Nanobody design against an arylsulfate sulfotransferase-like protein

The target was an arylsulfate sulfotransferase-like protein from Alphaproteobacteria.

Target sequence: MSLVKRSLTLKGHRTSLALEPEFWQVLDETARSRKASLASVVDAIDGERPPEQALSSAVRVWVIRTLRRAART

Starting nanobody, numbered sequentially along the chain: QVQLQESGGGLVQAGGSLRLSCAASGSTSGIPLMGWYRQAPGKQRELVAVILSTVTAYADSVKGRFTISRDNAKNTVYLQMDSLRPEDTAVYYCNAISLLKGIQSYWGQGTQVTVSS

Predicted complex (target, then binder):
């Protein structure tokens, strides 16, 4: 199991996020399809998460939910 | 171009177990998510379990009874179904999400699971 760490600036703060490569692939594809930066995609997820949920957990849940919606179409 | 072949379905008594397998073939690089869905007569297809890398998610109705696992070397996903109930009766479909050309969804033809009381 290898995690890939990337640094992002979210609302003026540098944040380090480590995810499995497959999760980064989905986030990168999302950014590309929305013509948005990776940081803006992650920032939107960060803004929607409950305060008690870690960002990495929120991102993983978001990615899985997004792919599940794609499965329905 | 991904082909999915399910196996392991059948008839089983309530309380019993089955193990489903789904082998992916074709252009299998770039398949981050695999999973199982099911559809009972007159109902919508619903999630059972998904796995992305080592991260899993389950429908509430199957938590603690079903286990999803994946063998990436074989491009195969498994569903171990324990403590089966009549309400688990459905056609079970394997699903794979590919990222090779955007986000694309592939489905198997389905395997029937019938749980008798």
């Amino acid at each position: 199991m290898s995690l890939v760490k990337r640094s992002l600036t979210l609302k003026g703060h540098r944040t380090s996020l480590a995810l499995e490569p497959e999760f980064w692939q989905v986030l990168d594809e999302t950014a590309r399809s929305r013509k948005a930066s990776l940081a803006s995609v992650v920032d939107a997820i960060d803004g929607e998460r409950p305060p008690e949920q870690a960002l990495s957990s929120a991102v993983r849940v978001w990615v899985i939910r997004t792919l599940r919606r794609a499965a329905r179409t | 171009q991904v082909q999915l072949q399910e196996s392991g379905g059948g008839l089983v008594q309530a309380g019993g177990s089955l193990r489903l397998s789904c082998a992916a073939s074709g252009s299998t690089s770039g398949i981050p998510l695999m999973g199982w869905y099911r559809q009972a007569p007159g109902k919508q297809r619903e999630l059972v379990a998904v796995i992305l890398s080592t991260v899993t998610a389950y429908a509430d109705s199957v938590k603690g009874r079903f286990t999803i696992s994946r063998d990436n070397a074989k491009n195969t996903v498994y569903l171990q179904m324990d403590s089966l109930r009549p309400e688990d009766t459905a056609v079970y479909y394997c699903n794979a999400i590919s990222l090779l050309k955007g986000i694309q969804s592939y489905w198997g033809q389905g395997t029937q699971v019938t749980v008798s009381s």

All structures and outcomes here were predicted by computation, and none was measured in an experiment.

The first mutant was I97N, in CDR3, where the isoleucine lay against target L67 and A71. It was predicted to bind worse than the starting design. No reliable pose emerged, but a polar amide probably suited these nonpolar helix residues poorly.

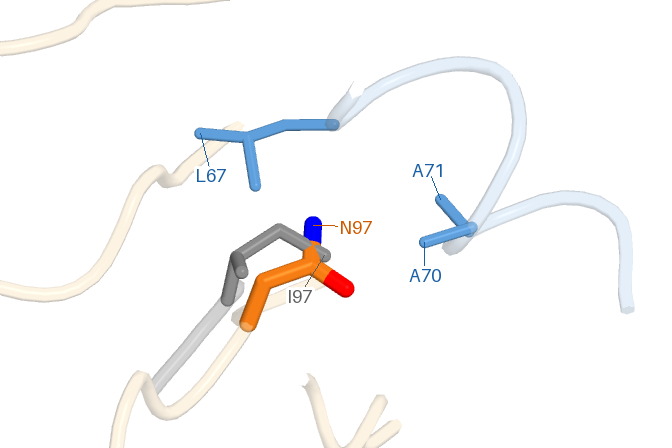
I97N beside target L67, A70 and A71, with the old side chain gray, the new one orange and target residues blue. In every panel, a dashed line is a polar contact in that particular model; the description keeps to bonds found in a majority of the models.

A57E changed a CDR2 alanine that had no consistent target contact. The mutant was predicted to bind better and became the best design so far. E57 formed salt bridges with target R65 and R68, so charge pairing likely explained the gain. Binder V50 also reached R68, and binder P32 shifted from target E22 to V26 and L67.

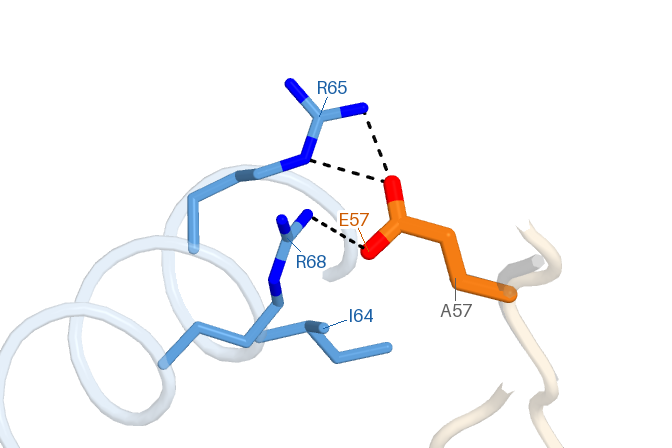
A57E with target I64, R65 and R68.

I103Y/S105A altered CDR3, where I103 touched target L67 and S105 grazed A70 and A71. Predicted binding was worse. Y103 reached target E29, L67 and A70, and A105 met A71, but binder P32 lost V26 and L67, and binder Y37 lost A71. The bulky ring may have displaced its neighbours, though neither swap was isolated.

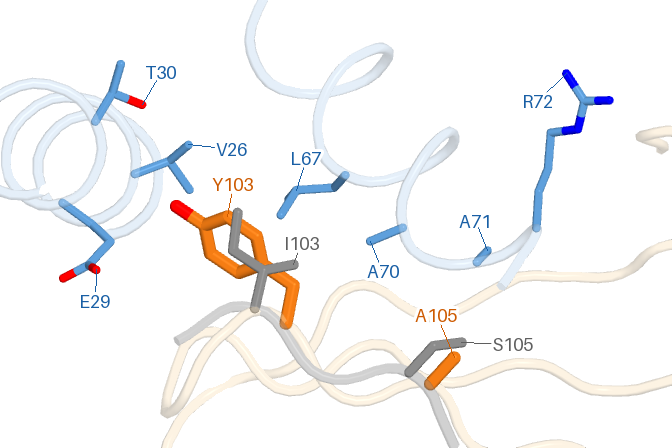
I103Y/S105A with target E29, L67, A70 and A71.

In S53A/V55Y, the old CDR2 serine rested on target E20 and the valine on F23 and I64. This mutant was predicted to bind better, and both swaps were carried forward. A53 still touched E20, while Y55 lay against target E20, F23 and R60 and hydrogen-bonded to E20 and R60. Tyrosine plausibly suited this mixed patch by offering both a ring and a hydroxyl, although A53 may have contributed.

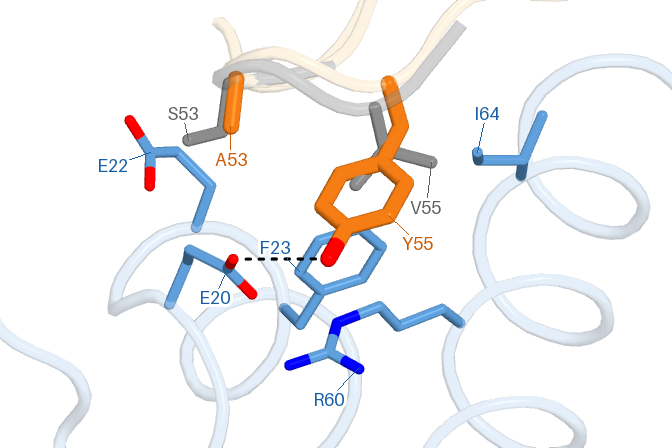
S53A/V55Y with target E20, F23, R60 and I64.

T54E/Y55V replaced a threonine lacking any stable contact and the tyrosine bonded to target E20 and R60. It was predicted to bind worse. V55 returned to target F23 and I64 without the hydrogen bonds, and E54 only brushed target M1. Losing those bonds was a likely cost, though the added charge could also have mattered.

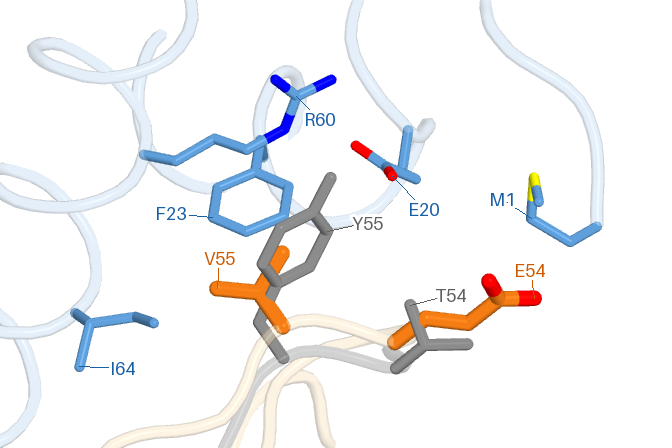
T54E/Y55V with target M1, E20, F23 and R60.

E57W/N95L exchanged the glutamate that touched target I64 and paired with R65 and R68, along with a CDR3 asparagine that skimmed target A71. Modelled binding was worse. W57 leaned on R68, L95 met A71, and binder Y37 gained hydrogen bonds to the target backbone. These additions apparently did not repay the lost salt bridges and the lost contact between binder I97 and target L67.

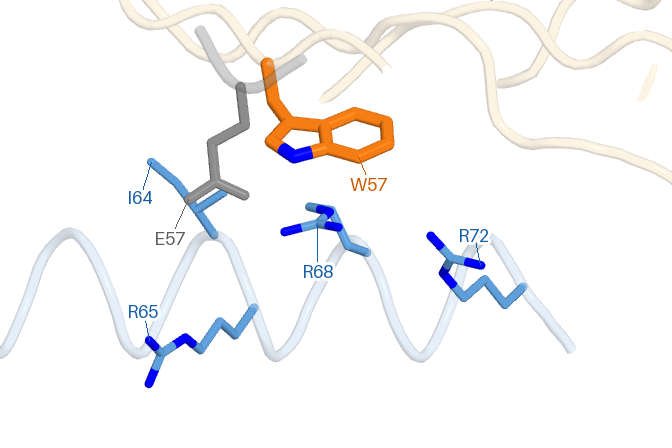
E57W with target I64, R65, R68 and R72.

E57F changed the same salt-bridging glutamate alone. This mutant was also predicted to bind worse. F57 retained only target I64, supporting the inference that this position needed negative charge more than nonpolar bulk.

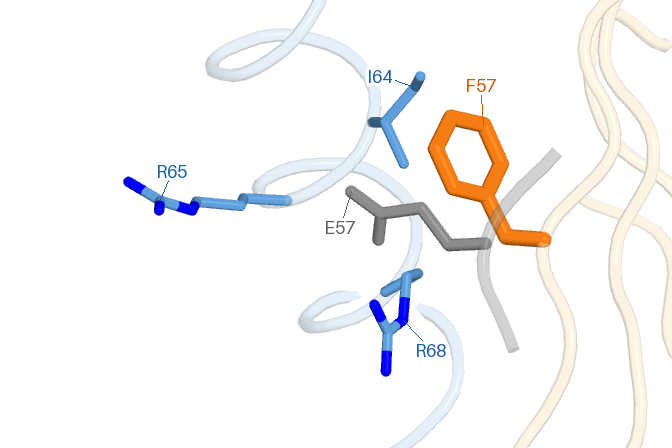
E57F with target I64, R65 and R68.

P32L/L52V replaced the CDR1 proline on target V26 and L67 and the CDR2 leucine on target E22, F23 and I64. Predicted binding was about the same, and the pair was not kept. L32 traded V26 for E22, while V52 gave up E22 and held F23 and I64. The swaps could have been neutral or could have offset each other.

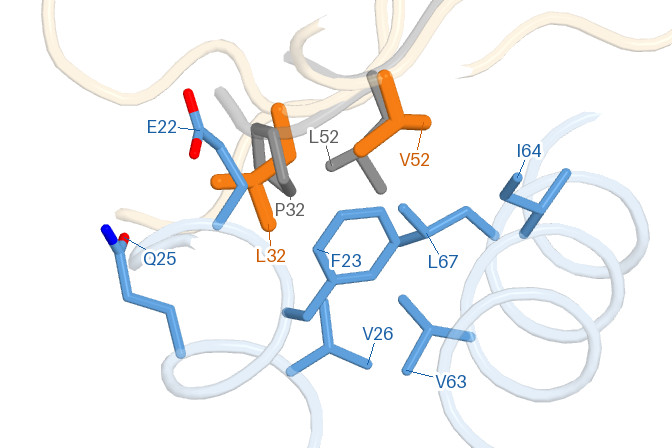
P32L/L52V with target E22, F23, V26, I64 and L67.

I97L put an isomer in place of the isoleucine, which now touched target L67, A70 and A71. The mutant was predicted to bind far worse. L97 reached the same residues, but binder W107 lost A71 and binder Y55 lost its hydrogen bond to target E20. The different branching may have changed how the whole nanobody sat.

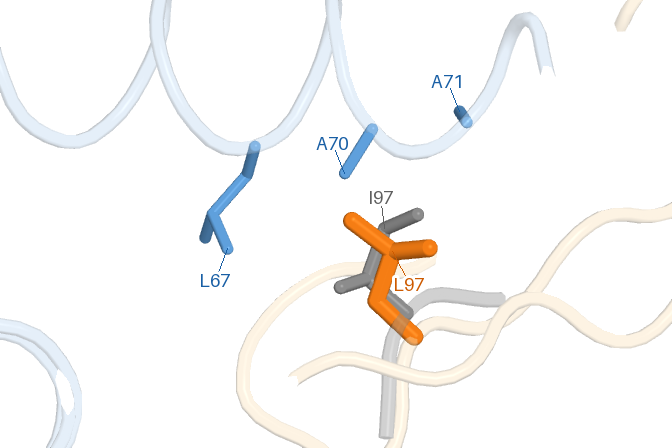
I97L with target L67, A70 and A71.

L52V/S105A shortened the leucine on target E22, F23 and I64 and removed the hydroxyl from the serine grazing A70 and A71. It was predicted to bind better, and both swaps joined the best design so far. V52 kept F23 and I64 but left E22, and A105 remained marginal. Withdrawing a nonpolar group from an acidic residue may have helped, but the contacts gave no clear explanation.

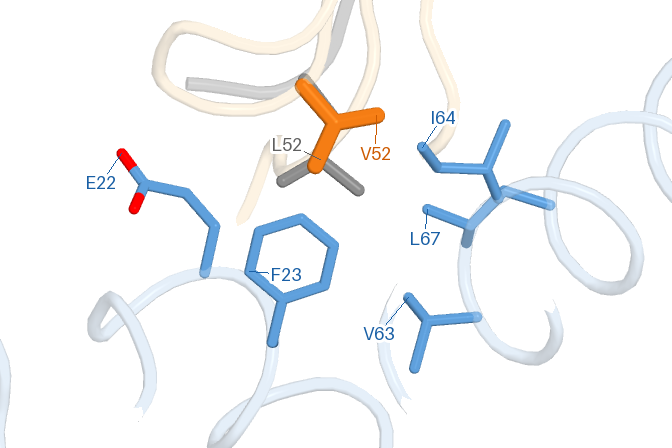
L52V with target E22, F23 and I64.

L33A/G102K changed a CDR1 leucine lying on target L67 and a CDR3 glycine just within reach of target E29. Computed binding was far worse. A33 still touched L67, and K102 only skimmed target E29 and R32. Alanine probably buried less surface, and losing glycine may have strained the loop, but the effects were not separated.

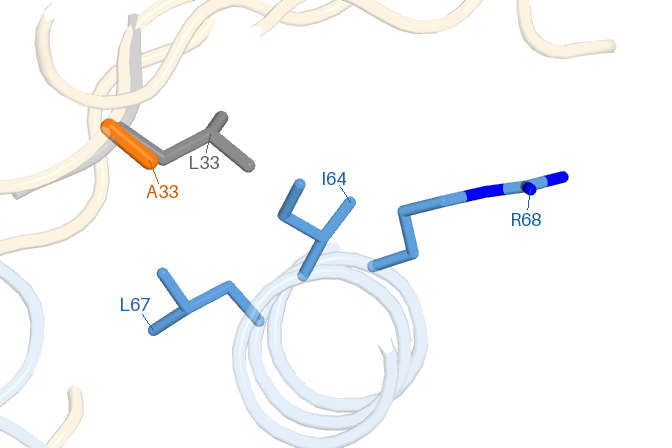
L33A with target I64, L67 and R68.

V50K/G102N replaced the CDR2 valine against target R68 and the same glycine near E29. This mutant was predicted to bind far worse. K50 put a positive charge beside R68, suggesting repulsion, while N102 made only glancing contact with target E29 and R32. Both mutants lacking G102 fared badly, so its loss could also have contributed.

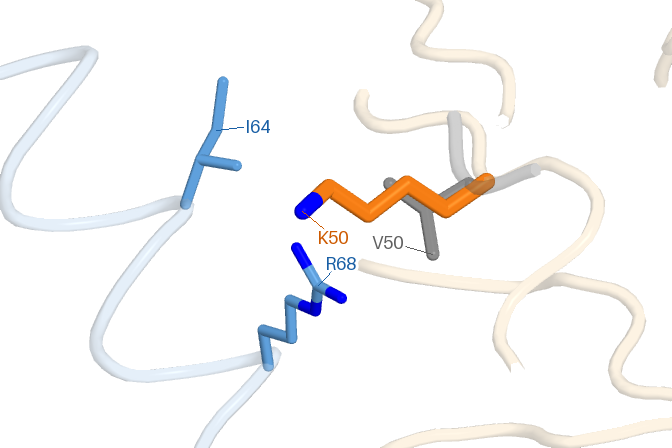
V50K with target I64 and R68.

P32V/L33I altered adjacent CDR1 residues that both touched target L67, with the proline also on V26. It was predicted to bind far worse. V32 moved to target Q25 while I33 stayed on L67. Binder Y37, V50 and Y55 lost their A71 contact, R68 contact and E20 hydrogen bond respectively, so a reshaped CDR1 may have shifted the wider interface.

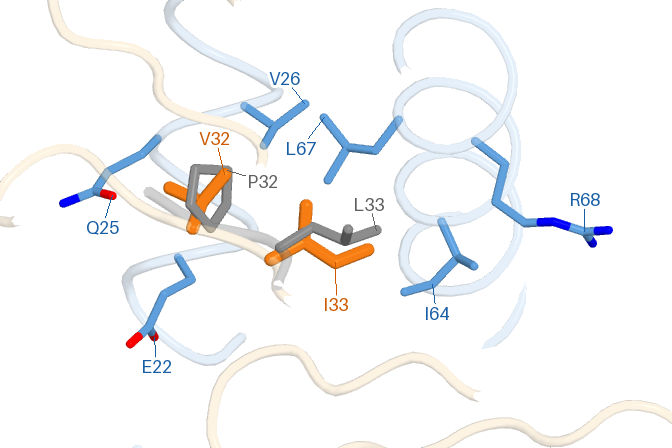
P32V/L33I with target Q25, V26 and L67.

I97V/I103H changed the isoleucine on target L67, A70 and A71 and the one now resting on target E29. Predicted binding was worse. V97 no longer reached A70, H103 moved to L67, and binder L99 lost E29. Valine may have underfilled a site fitted to isoleucine, though histidine could have shared the blame.

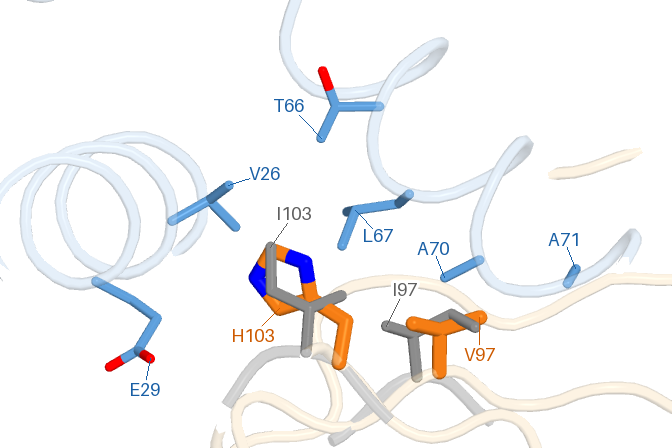
I97V/I103H with target E29, L67, A70 and A71.

V52L/L99M replaced the valine on target F23 and I64 and the CDR3 leucine on target Q25, V26 and E29. The mutant was predicted to bind far worse. L52 regained target E22, M99 traded Q25 for L67, and binder Y37, V50 and Y55 suffered the same losses as in P32V/L33I. Either longer side chain might have crowded the interface.

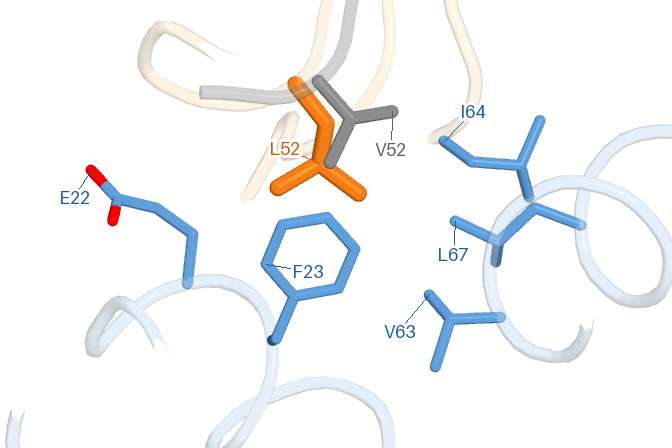
V52L with target E22, F23 and I64.

P32L changed only the proline on target V26 and L67. It was predicted to bind worse. L32 touched target E22 and L67, and both it and binder L99 lost V26. As with P32V/L33I, this suggested that the compact, rigid proline fitted best against V26. The same cost may have masked a gain from L52V in the earlier pairing.

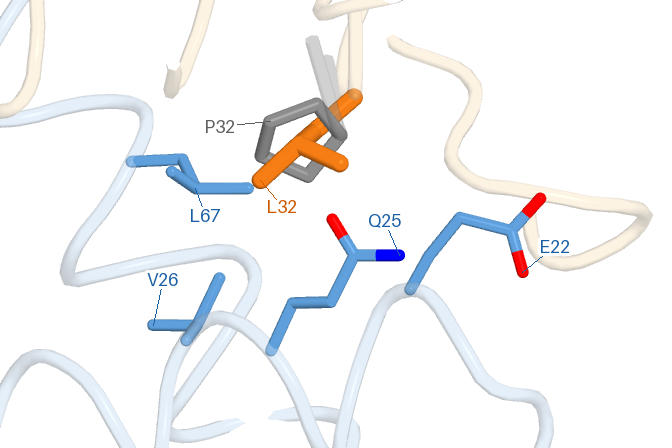
P32L with target E22, V26 and L67.

The best design overall carried L52V/S53A/V55Y/A57E/S105A and was predicted to bind far better than the start, with a confidently modelled interface.

Final sequence: QVQLQESGGGLVQAGGSLRLSCAASGSTSGIPLMGWYRQAPGKQRELVAVIVATYTEYADSVKGRFTISRDNAKNTVYLQMDSLRPEDTAVYYCNAISLLKGIQAYWGQGTQVTVSS

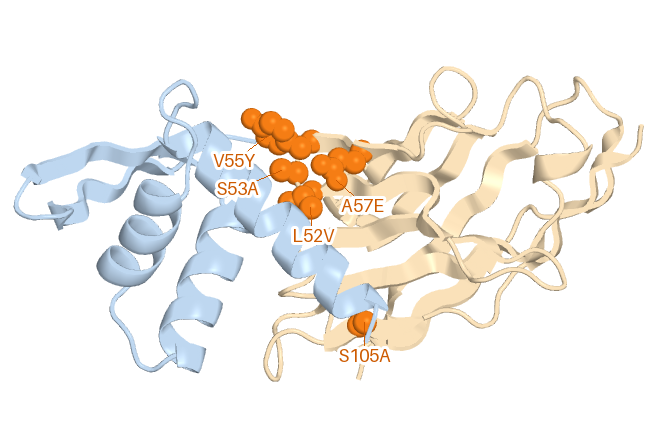
The final complex, with the target pale blue, the binder pale orange and side chains that differ from the start as orange spheres.

The predictions favored a closely fitted nonpolar core on the target's helices: binder P32 and L33 over target V26 and L67, a compact V52 on F23 and I64, isoleucine at 97 on L67, A70 and A71, and L99 along Q25, V26 and E29. Framework Y37 and W107 rested on target A71. Around that core, they favored tyrosine at binder position 55 to hydrogen-bond with target E20 and R60, and glutamate at 57, whose salt bridge to target R68 persisted in the final design.

They disfavored aromatic residues at binder position 57, a polar or differently branched residue at 97, and replacing P32. On the weaker evidence of paired swaps, they also argued against positive charge beside target R68, shrinking binder L33, replacing G102, and rings at 103. Added contacts generally brought no predicted benefit when they cost the salt bridges or the E20 hydrogen bond.